# Editing a minibinder against 8-oxo-dGTP diphosphatase

The starting design is a 67-residue minibinder that lays its first strand and two helices against a surface formed mostly by strands of its target, the 8-oxo-dGTP diphosphatase from Magnetococcaceae.

Target sequence: MSAGGAGKPLLLVSAALIEDAAGRVLLTQRKPRAHLPLCWEFPGGKVEAGETPEAALMREMREEVGIEIADLKPWRFVSHDYATFHLLMPLFSCRIASGEPQALDVHAVAWFERDQLRALDWPPADEPLLEALLAQ

Starting binder sequence: MEVYISARFRAFLREADRRGDADVVFRLLDKLLRLMARDDDDDDERGLYIDYAQIDENGNATLYFSR

Modelled complex:
């Protein structure tokens, strides 16, 4: 097996840091039959062909959560090497411009206080983001 | 089109992550998206293979491809 010569597929995902005035964080829960079932994560989804990460994120927020977002600013990224693909996930801080969060294509959506975040089940790739958020 | 990245490029991304160089990563994404958009109209099963990236003194990103 030529481990050093083969390319690895890139998975590009865009995600959002959305906070309310009280400093609570909006998260979505993965579906029971998904990979990493029932984990909580930053809202987002795959960047499709022909999209910017920002456009993909705006689309995913409408489709999965039923909200319009605005004022997207680069915040962090995740680079995580899985066995069969490499995840690259830019994250944007942003605000809700309109709508109320609903679980339209995710298992759940909810606001969490910062002191509740460590108790949630997170995907391993998101652990550095949790630590960065809590250090603020 | 599928995008593939080398071990060298994955090491570059890990180093950028360690240093907290989000701006670098976002600039690379802009370049990558332009390339993906141009190839979207072709029925071409070949992938886009990225070997490594460089950042110049002005912060501009350049992607280097392999066969």
């Amino acid at each position: 097996m030529s481990a050093g010569g083969a390319g690895k597929p890139l998975l590009l995902v865009s995600a959002a840091l959305i906070e309310d005035a009280a400093g609570r964080v909006l998260l979505t829960q993965r579906k029971p039959r998904a990979h990493l079932p029932l984990c909580w994560e930053f809202p987002g989804g795959k960047v499709e062909a022909g999209e910017t990460p920002e456009a993909a994120l705006m689309r995913e927020m409408r489709e999965e959560v039923g909200i319009e977002i605005a004022d997207l600013k680069p915040w962090r990224f995740v680079s995580h090497d899985y066995a069969t693909f490499h995840l690259l996930m830019p994250l944007f801080s942003c605000r809700i411009a309109s709508g109320e969060p609903q679980a339209l294509d995710v298992h759940a959506v909810a606001w969490f206080e910062r002191d509740q975040l460590r108790a949630l089940d997170w995907p391993p790739a998101d652990e550095p983001l949790l630590e960065a958020l809590l250090a603020q | 089109m599928e995008v593939y990245i080398s071990a060298r490029f994955r090491a570059f991304l890990r180093e950028a992550d360690r240093r907290g160089d989000a701006d670098v990563v976002f600039r690379l994404l802009d370049k990558l998206l332009r390339l993906m958009a141009r190839d979207d109209d072709d029925d071409d099963e070949r992938g886009l293979y990225i070997d490594y990236a460089q950042i110049d003194e002005n912060g501009n990103a350049t992607l280097y491809f392999s066969r």

On the binder's first strand, Val3 and Ile5 form backbone hydrogen bonds with target Leu10 and Lys8, respectively. From helix 1, Arg10 makes a salt bridge to target Asp81. From helix 2, Val25, Phe26, Leu29 and Leu33 cover a largely nonpolar patch that includes target Phe77, Pro90, Leu12 and Pro53.

All structures and outcomes here are model predictions, untested by experiment. Each step edits the parent, meaning the best design so far.

## Step 1: L13K

Binder Leu13, in helix 1, grazes target Phe77, Ser79, His86 and Leu88. The L13K variant is predicted to bind far more weakly than the parent. It has no reliable placement, plausibly because lysine brings a charge into a sheltered, partly nonpolar spot. Leucine stays.

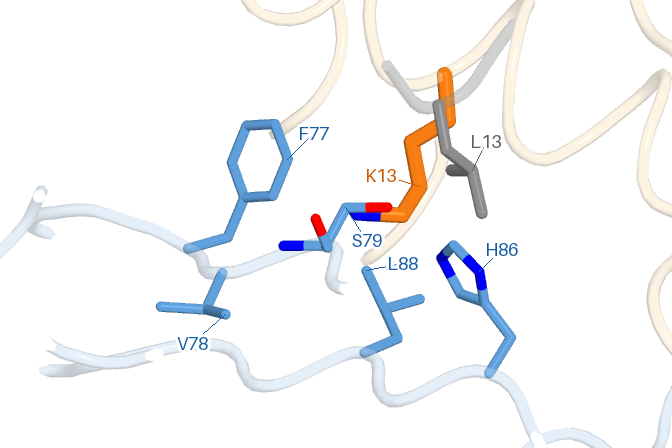
L13K laid onto the parent's pose, with the old side chain gray, the new one orange, and target residues including Phe77, Ser79 and Leu88 blue. The close-ups each come from a single predicted structure, whose polar contacts are dashed; only those that persist from model to model count as bonds in the text.

## Step 2: R10F

Binder Arg10 lies against target Lys8 and His86 while pairing with Asp81. The predicted entry for R10F is a large regression from the parent. The complex becomes uncertain, suggesting that the salt bridge outweighs any repulsion from target Lys8. The edit is dropped.

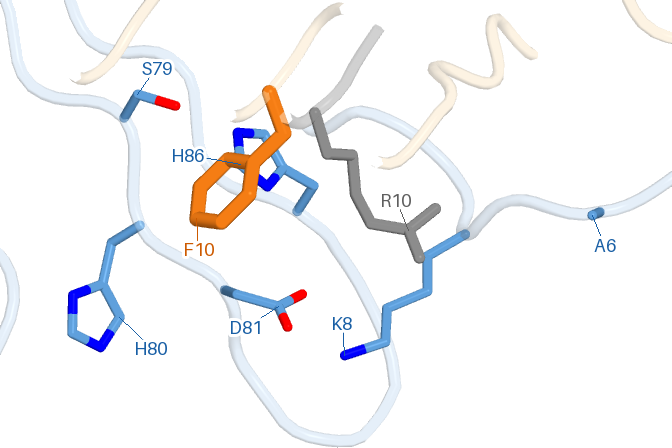
R10F with target Lys8, Asp81 and His86.

## Step 3: A7E and R8E

Binder Ala7 and Arg8, in helix 1, make no lasting contact with the target. What the pair of edits does, in the model, is boost binding. Neither glutamate engages the target, so contacts do not explain the gain. Both are carried forward.

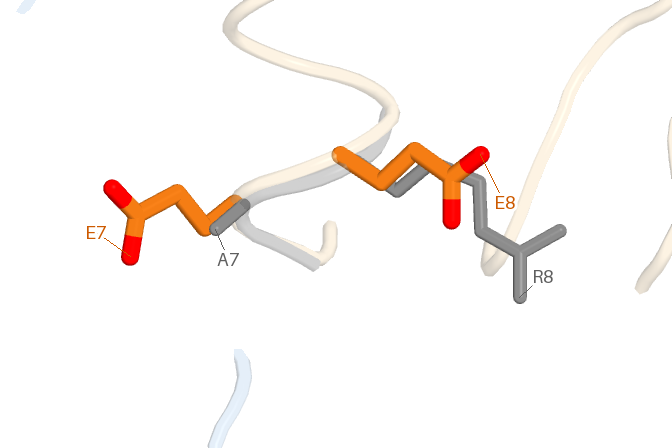
A7E and R8E, with no target residue near enough to draw.

## Step 4: R10Y

Tyrosine replaces binder Arg10, the partner of target Asp81. For R10Y, the computed binding call is greatly weakened relative to the parent. No dependable pose emerges: tyrosine adds a hydroxyl but, like phenylalanine, lacks the charge this site seems to need. Arginine stays.

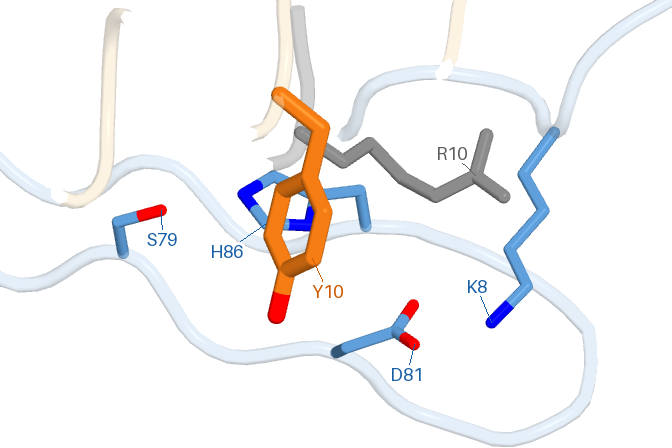
R10Y with target Lys8, Ser79, Asp81 and His86.

## Step 5: I5Y

Binder Ile5 hydrogen-bonds to the backbone of target Lys8 and rests against target Leu10 and His86. Carrying I5Y, the modelled complex appears far less stable than the parent. Its geometry is unresolved; the ring may be too bulky to let the backbones pair. The parent stands.

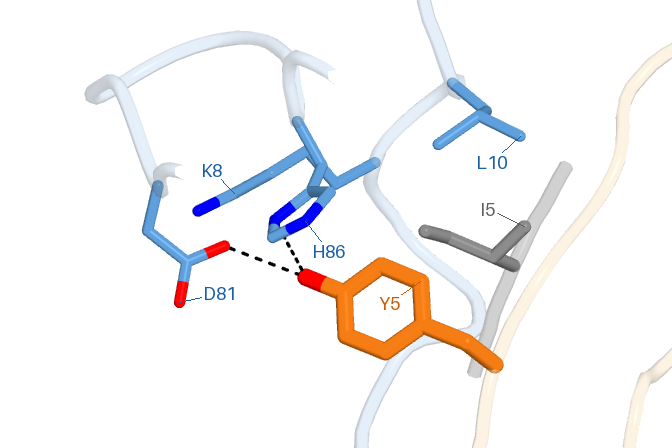
I5Y with target Lys8, Leu10 and His86.

## Step 6: F26R, L33K, R38A and D51W

Binder Phe26 meets target Pro74, Pro90 and Phe92, and binder Leu33 meets target Pro53. The binder's Arg38 (helix 2) and Asp51 (strand 2) have no regular partners there. Under these edits, predicted binding is far worse, and none is kept. The binder cannot be placed with confidence. New charges on the nonpolar face are a likely cause, but this step does not separate the edits.

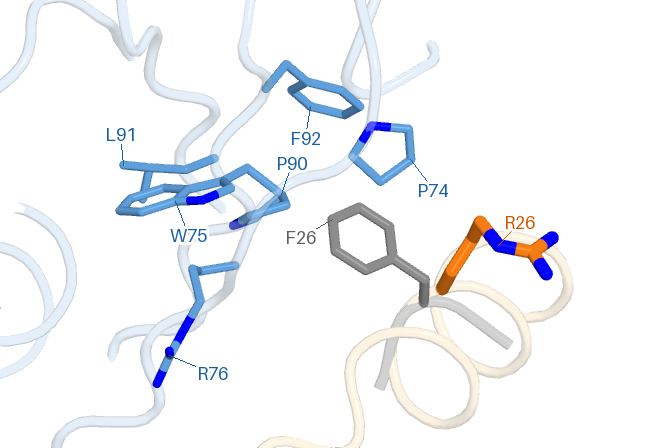
F26R with target Pro74, Pro90 and Phe92.

## Step 7: F26R

Only binder Phe26 changes, giving up its ring beside target Pro74, Pro90 and Phe92. The F26R variant is expected to bind far more weakly than the parent. This edit is enough to unsettle the pose, probably by forcing a charge into a hydrophobic site near target Arg76. Phenylalanine stays.

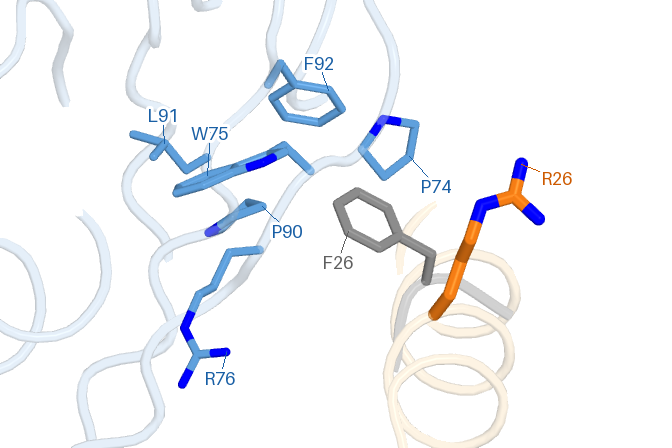
F26R with target Pro74, Arg76, Pro90 and Phe92.

## Step 8: D17Y

Binder Asp17, in helix 1, sits against target Phe77. D17Y goes down as a predicted regression from the parent and is set aside. Tyrosine keeps that contact and also reaches target Val78 and Pro128, so the broader contacts do not account for the loss.

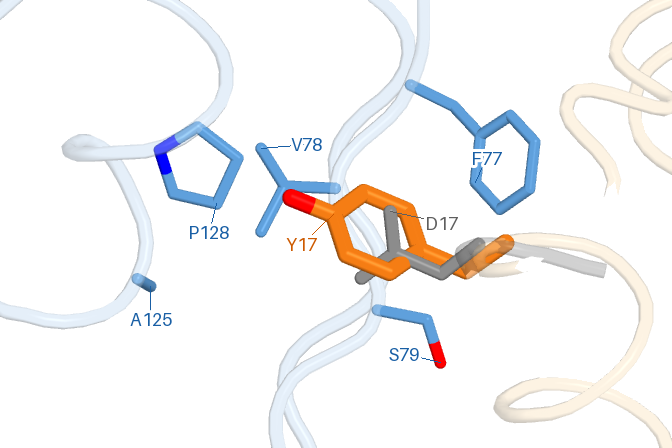
D17Y with target Phe77, Val78 and Pro128.

## Step 9: I5V, D17R, F26R and L33K

Binder Ile5 touches target Leu10 and His86, while binder Asp17, Phe26 and Leu33 meet the target's Phe77, Pro90 patch and Pro53, respectively. The computed effect of this set is to reduce binding sharply, and it is discarded. No clear pose remains. F26R could explain that by itself, leaving the other edits unjudged.

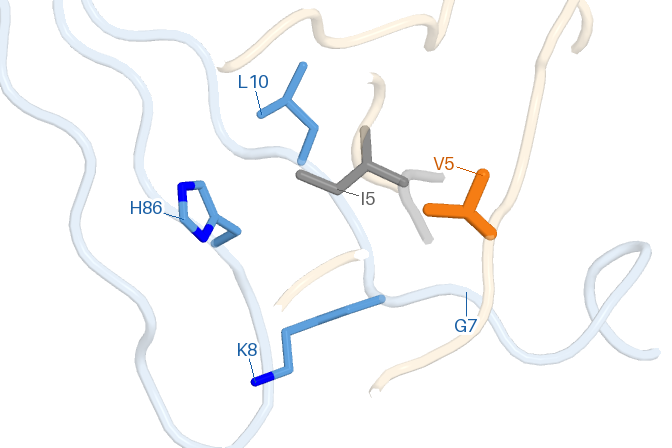
I5V laid onto the parent's pose, with target Lys8, Leu10 and His86.

## Step 10: D17Y, D21M and F26L

Binder Asp17 contacts target Phe77, which the binder's loop residue Asp21 only brushes; binder Phe26 meets target Pro74, Pro90 and Phe92. The predicted call is binding much weakened relative to the parent, which stands.

Tyr17 touches target Phe77 and Pro128, and Met21 finds no steady partner. Leu26 keeps the prolines but loses target Phe92, while binder Asp30 comes near the like-charged target Glu54. Lost aromatic packing and repulsion may both contribute.

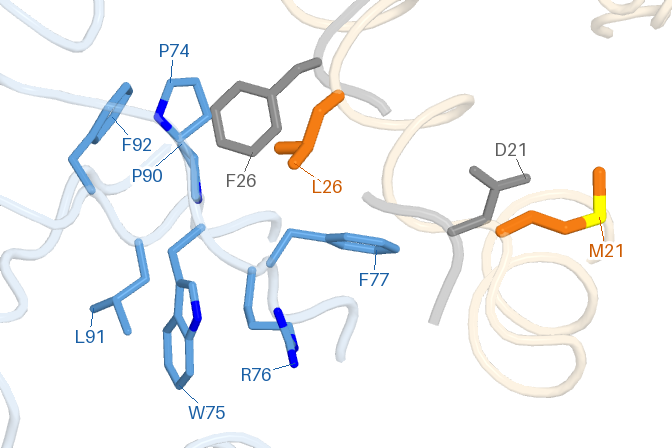
F26L and D21M with target Pro74, Phe77, Pro90 and Phe92.

## Step 11: L33M

Binder Leu33, in helix 2, leans on target Pro53. With L33M, the modelled complex appears more stable than the parent. Methionine holds that contact and adds target Leu12, probably because its longer, flexible chain reaches farther into the nonpolar patch. This variant becomes the parent.

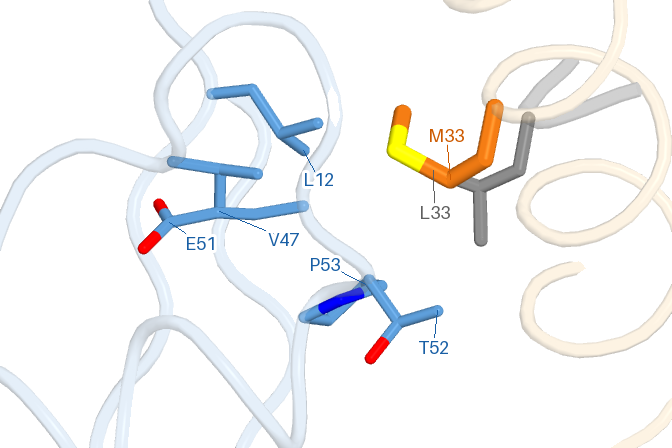
L33M with target Leu12, Val47 and Pro53.

## Step 12: I5Y, L13N and F26W

Binder Ile5 lies by target Leu10 and His86, binder Leu13 by target Leu88, and binder Phe26 by target Pro74, Pro90 and Phe92. Under these edits, computed binding is far worse, and none is retained. There is no trustworthy pose. I5Y was already damaging alone, so the effects of asparagine and tryptophan remain unknown.

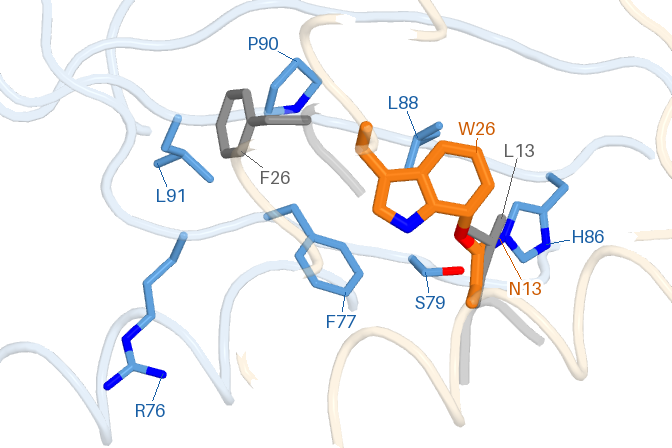
F26W and L13N laid onto the parent's pose, with target Phe77, Leu88 and Pro90.

## Step 13: I5V, A22F and D51L

Binder Ile5 adjoins target Lys8, Leu10 and His86. Ala22, in the binder's helix 2, touches target Phe77, and binder Asp51 has no lasting contact. This variant is predicted to bind more strongly than the parent, and all three edits go forward.

Val5 preserves the backbone bond and packing, and Leu51 stays unengaged. Phe22 spans target Arg76 and Phe77, and binder Phe26 now meets that arginine too. The added aromatic surface is a plausible source of the gain, though no variant isolates it.

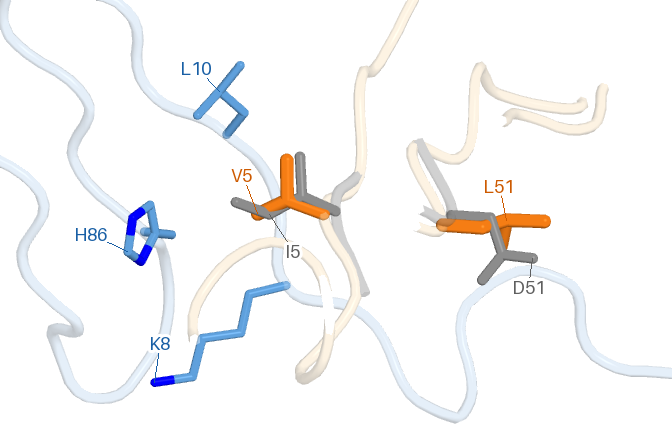
I5V and D51L with target Lys8, Leu10 and His86.

## Step 14: A11E, R18E and M36I

Binder Ala11 and Arg18 in helix 1, and Met36 in helix 2, have no persistent target contacts. The predicted entry is essentially no change from the parent, which stands. The new residues also stay clear of the target, and extra negative charge is evidently no general route to improvement.

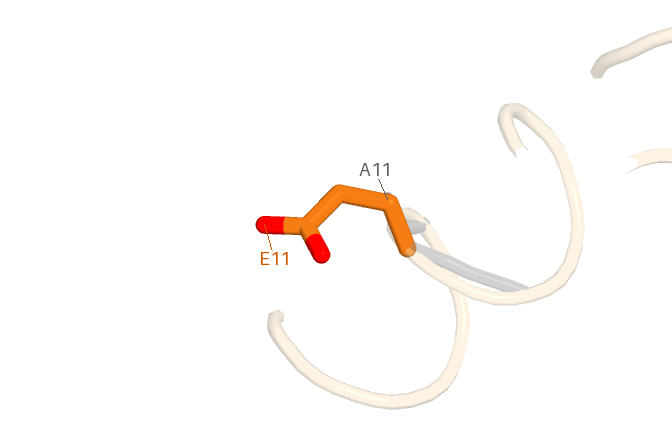
A11E, with no target residue within drawing range.

## Step 15: E2V

Binder Glu2, on the first strand, skims target Pro9. What E2V does, by prediction, is leave binding about as it was. Valine makes the same glancing contact, probably too light to matter, while binder Leu13 picks up target Phe77. The edit is not adopted at this step.

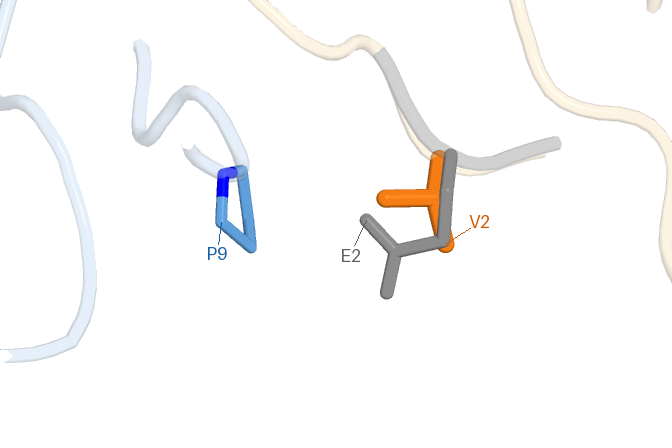
E2V with target Pro9.

## Step 16: L13V, D17F and V25W

Binder Leu13 contacts target Ser79 and Leu88, and binder Asp17 and Val25 both touch target Phe77. The computed call is binding severely weakened, so the parent stays. The pose is indeterminate. Two large rings may crowd target Phe77, or the shorter Val13 may leave a gap.

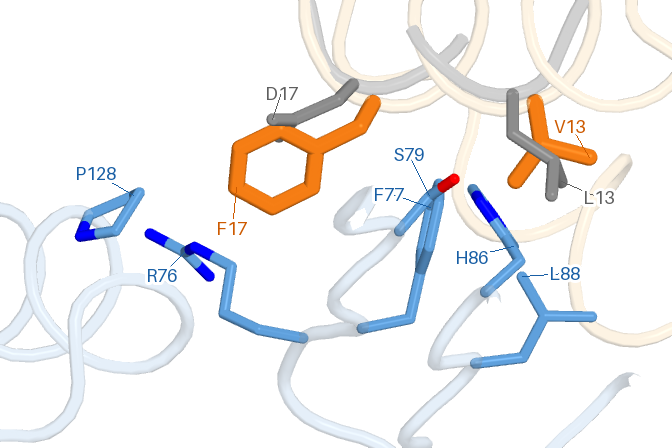
L13V and D17F with target Phe77, Ser79, Leu88 and Pro128.

## Step 17: E2V, D17Y, D23E and D30A

Binder Glu2 brushes target Pro9, and binder Asp17 rests on target Phe77. Asp23 and Asp30, in the binder's helix 2, lack steady contacts. Carrying these edits, the predicted complex appears more stable than the parent, and all four are kept.

Tyr17 lies against target Phe77 and Pro128 and hydrogen-bonds to the proline's backbone. Val2 still grazes target Pro9, Glu23 and Ala30 stay unengaged, and binder Leu13 trades target Leu88 for Phe77.

D17Y alone was unfavorable in an earlier parent, where it lacked this hydrogen bond, so its value may depend on its neighbors. D30A may also avert the repulsion seen in step 10. No single edit can take the credit.

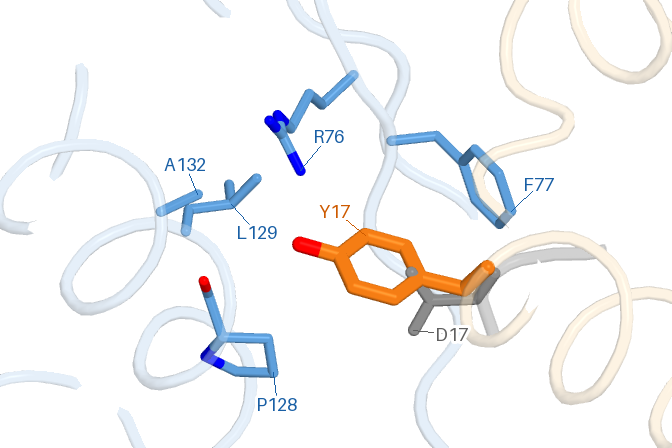
D17Y with target Arg76, Phe77 and Pro128.

## Step 18: R10Y and L13M

Binder Arg10 pairs with target Asp81 beside Lys8 and His86, and binder Leu13 touches target Phe77 and Ser79. Under these edits, expected binding is far worse, and both are dropped. No convincing pose is found. Losing the salt bridge probably suffices, as in steps 2 and 4, so methionine cannot be judged.

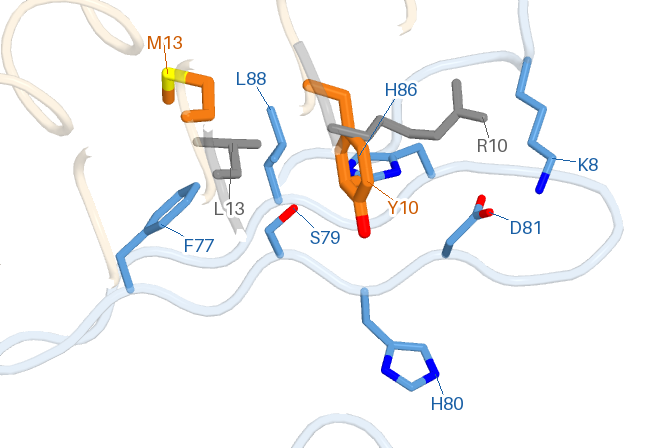
R10Y and L13M with target Phe77, Ser79, Asp81 and His86.

## The resulting design and what the target favors

The best design comes from step 17 and is predicted to bind far better than the start, with a confidently modelled interface. It carries E2V, I5V, A7E, R8E, D17Y, A22F, D23E, D30A, L33M and D51L.

Final binder sequence: MVVYVSEEFRAFLREAYRRGDFEVVFRLLAKLMRLMARDDDDDDERGLYILYAQIDENGNATLYFSR

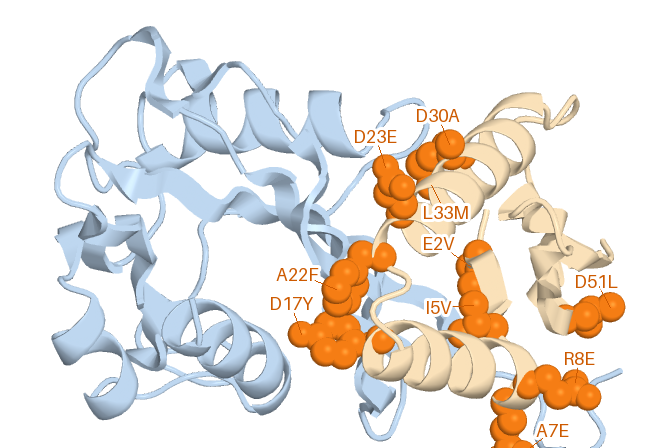
The whole final complex, with the target pale blue, the binder pale orange, and side chains that differ from the start as orange spheres.

The predictions favor a binder strand that pairs with the backbone of target Lys8 and Leu10, with valine at position 3 and valine or isoleucine at 5. In helix 1, they favor arginine at 10 to meet target Asp81, and leucine at 13. Tyrosine at 17 can reach target Pro128, but appears in an improved design only alongside other edits.

In helix 2, they favor a continuous hydrophobic face: Phe22 and Val25 on target Phe77, Phe26 against target Pro74, Pro90 and Phe92, and Leu29 and Met33 over target Leu12 and Pro53.

The clearest things to avoid in the binder, by these predictions, are positive charge at 13 or 26, an aromatic ring in place of Arg10, and a bulky tyrosine at 5.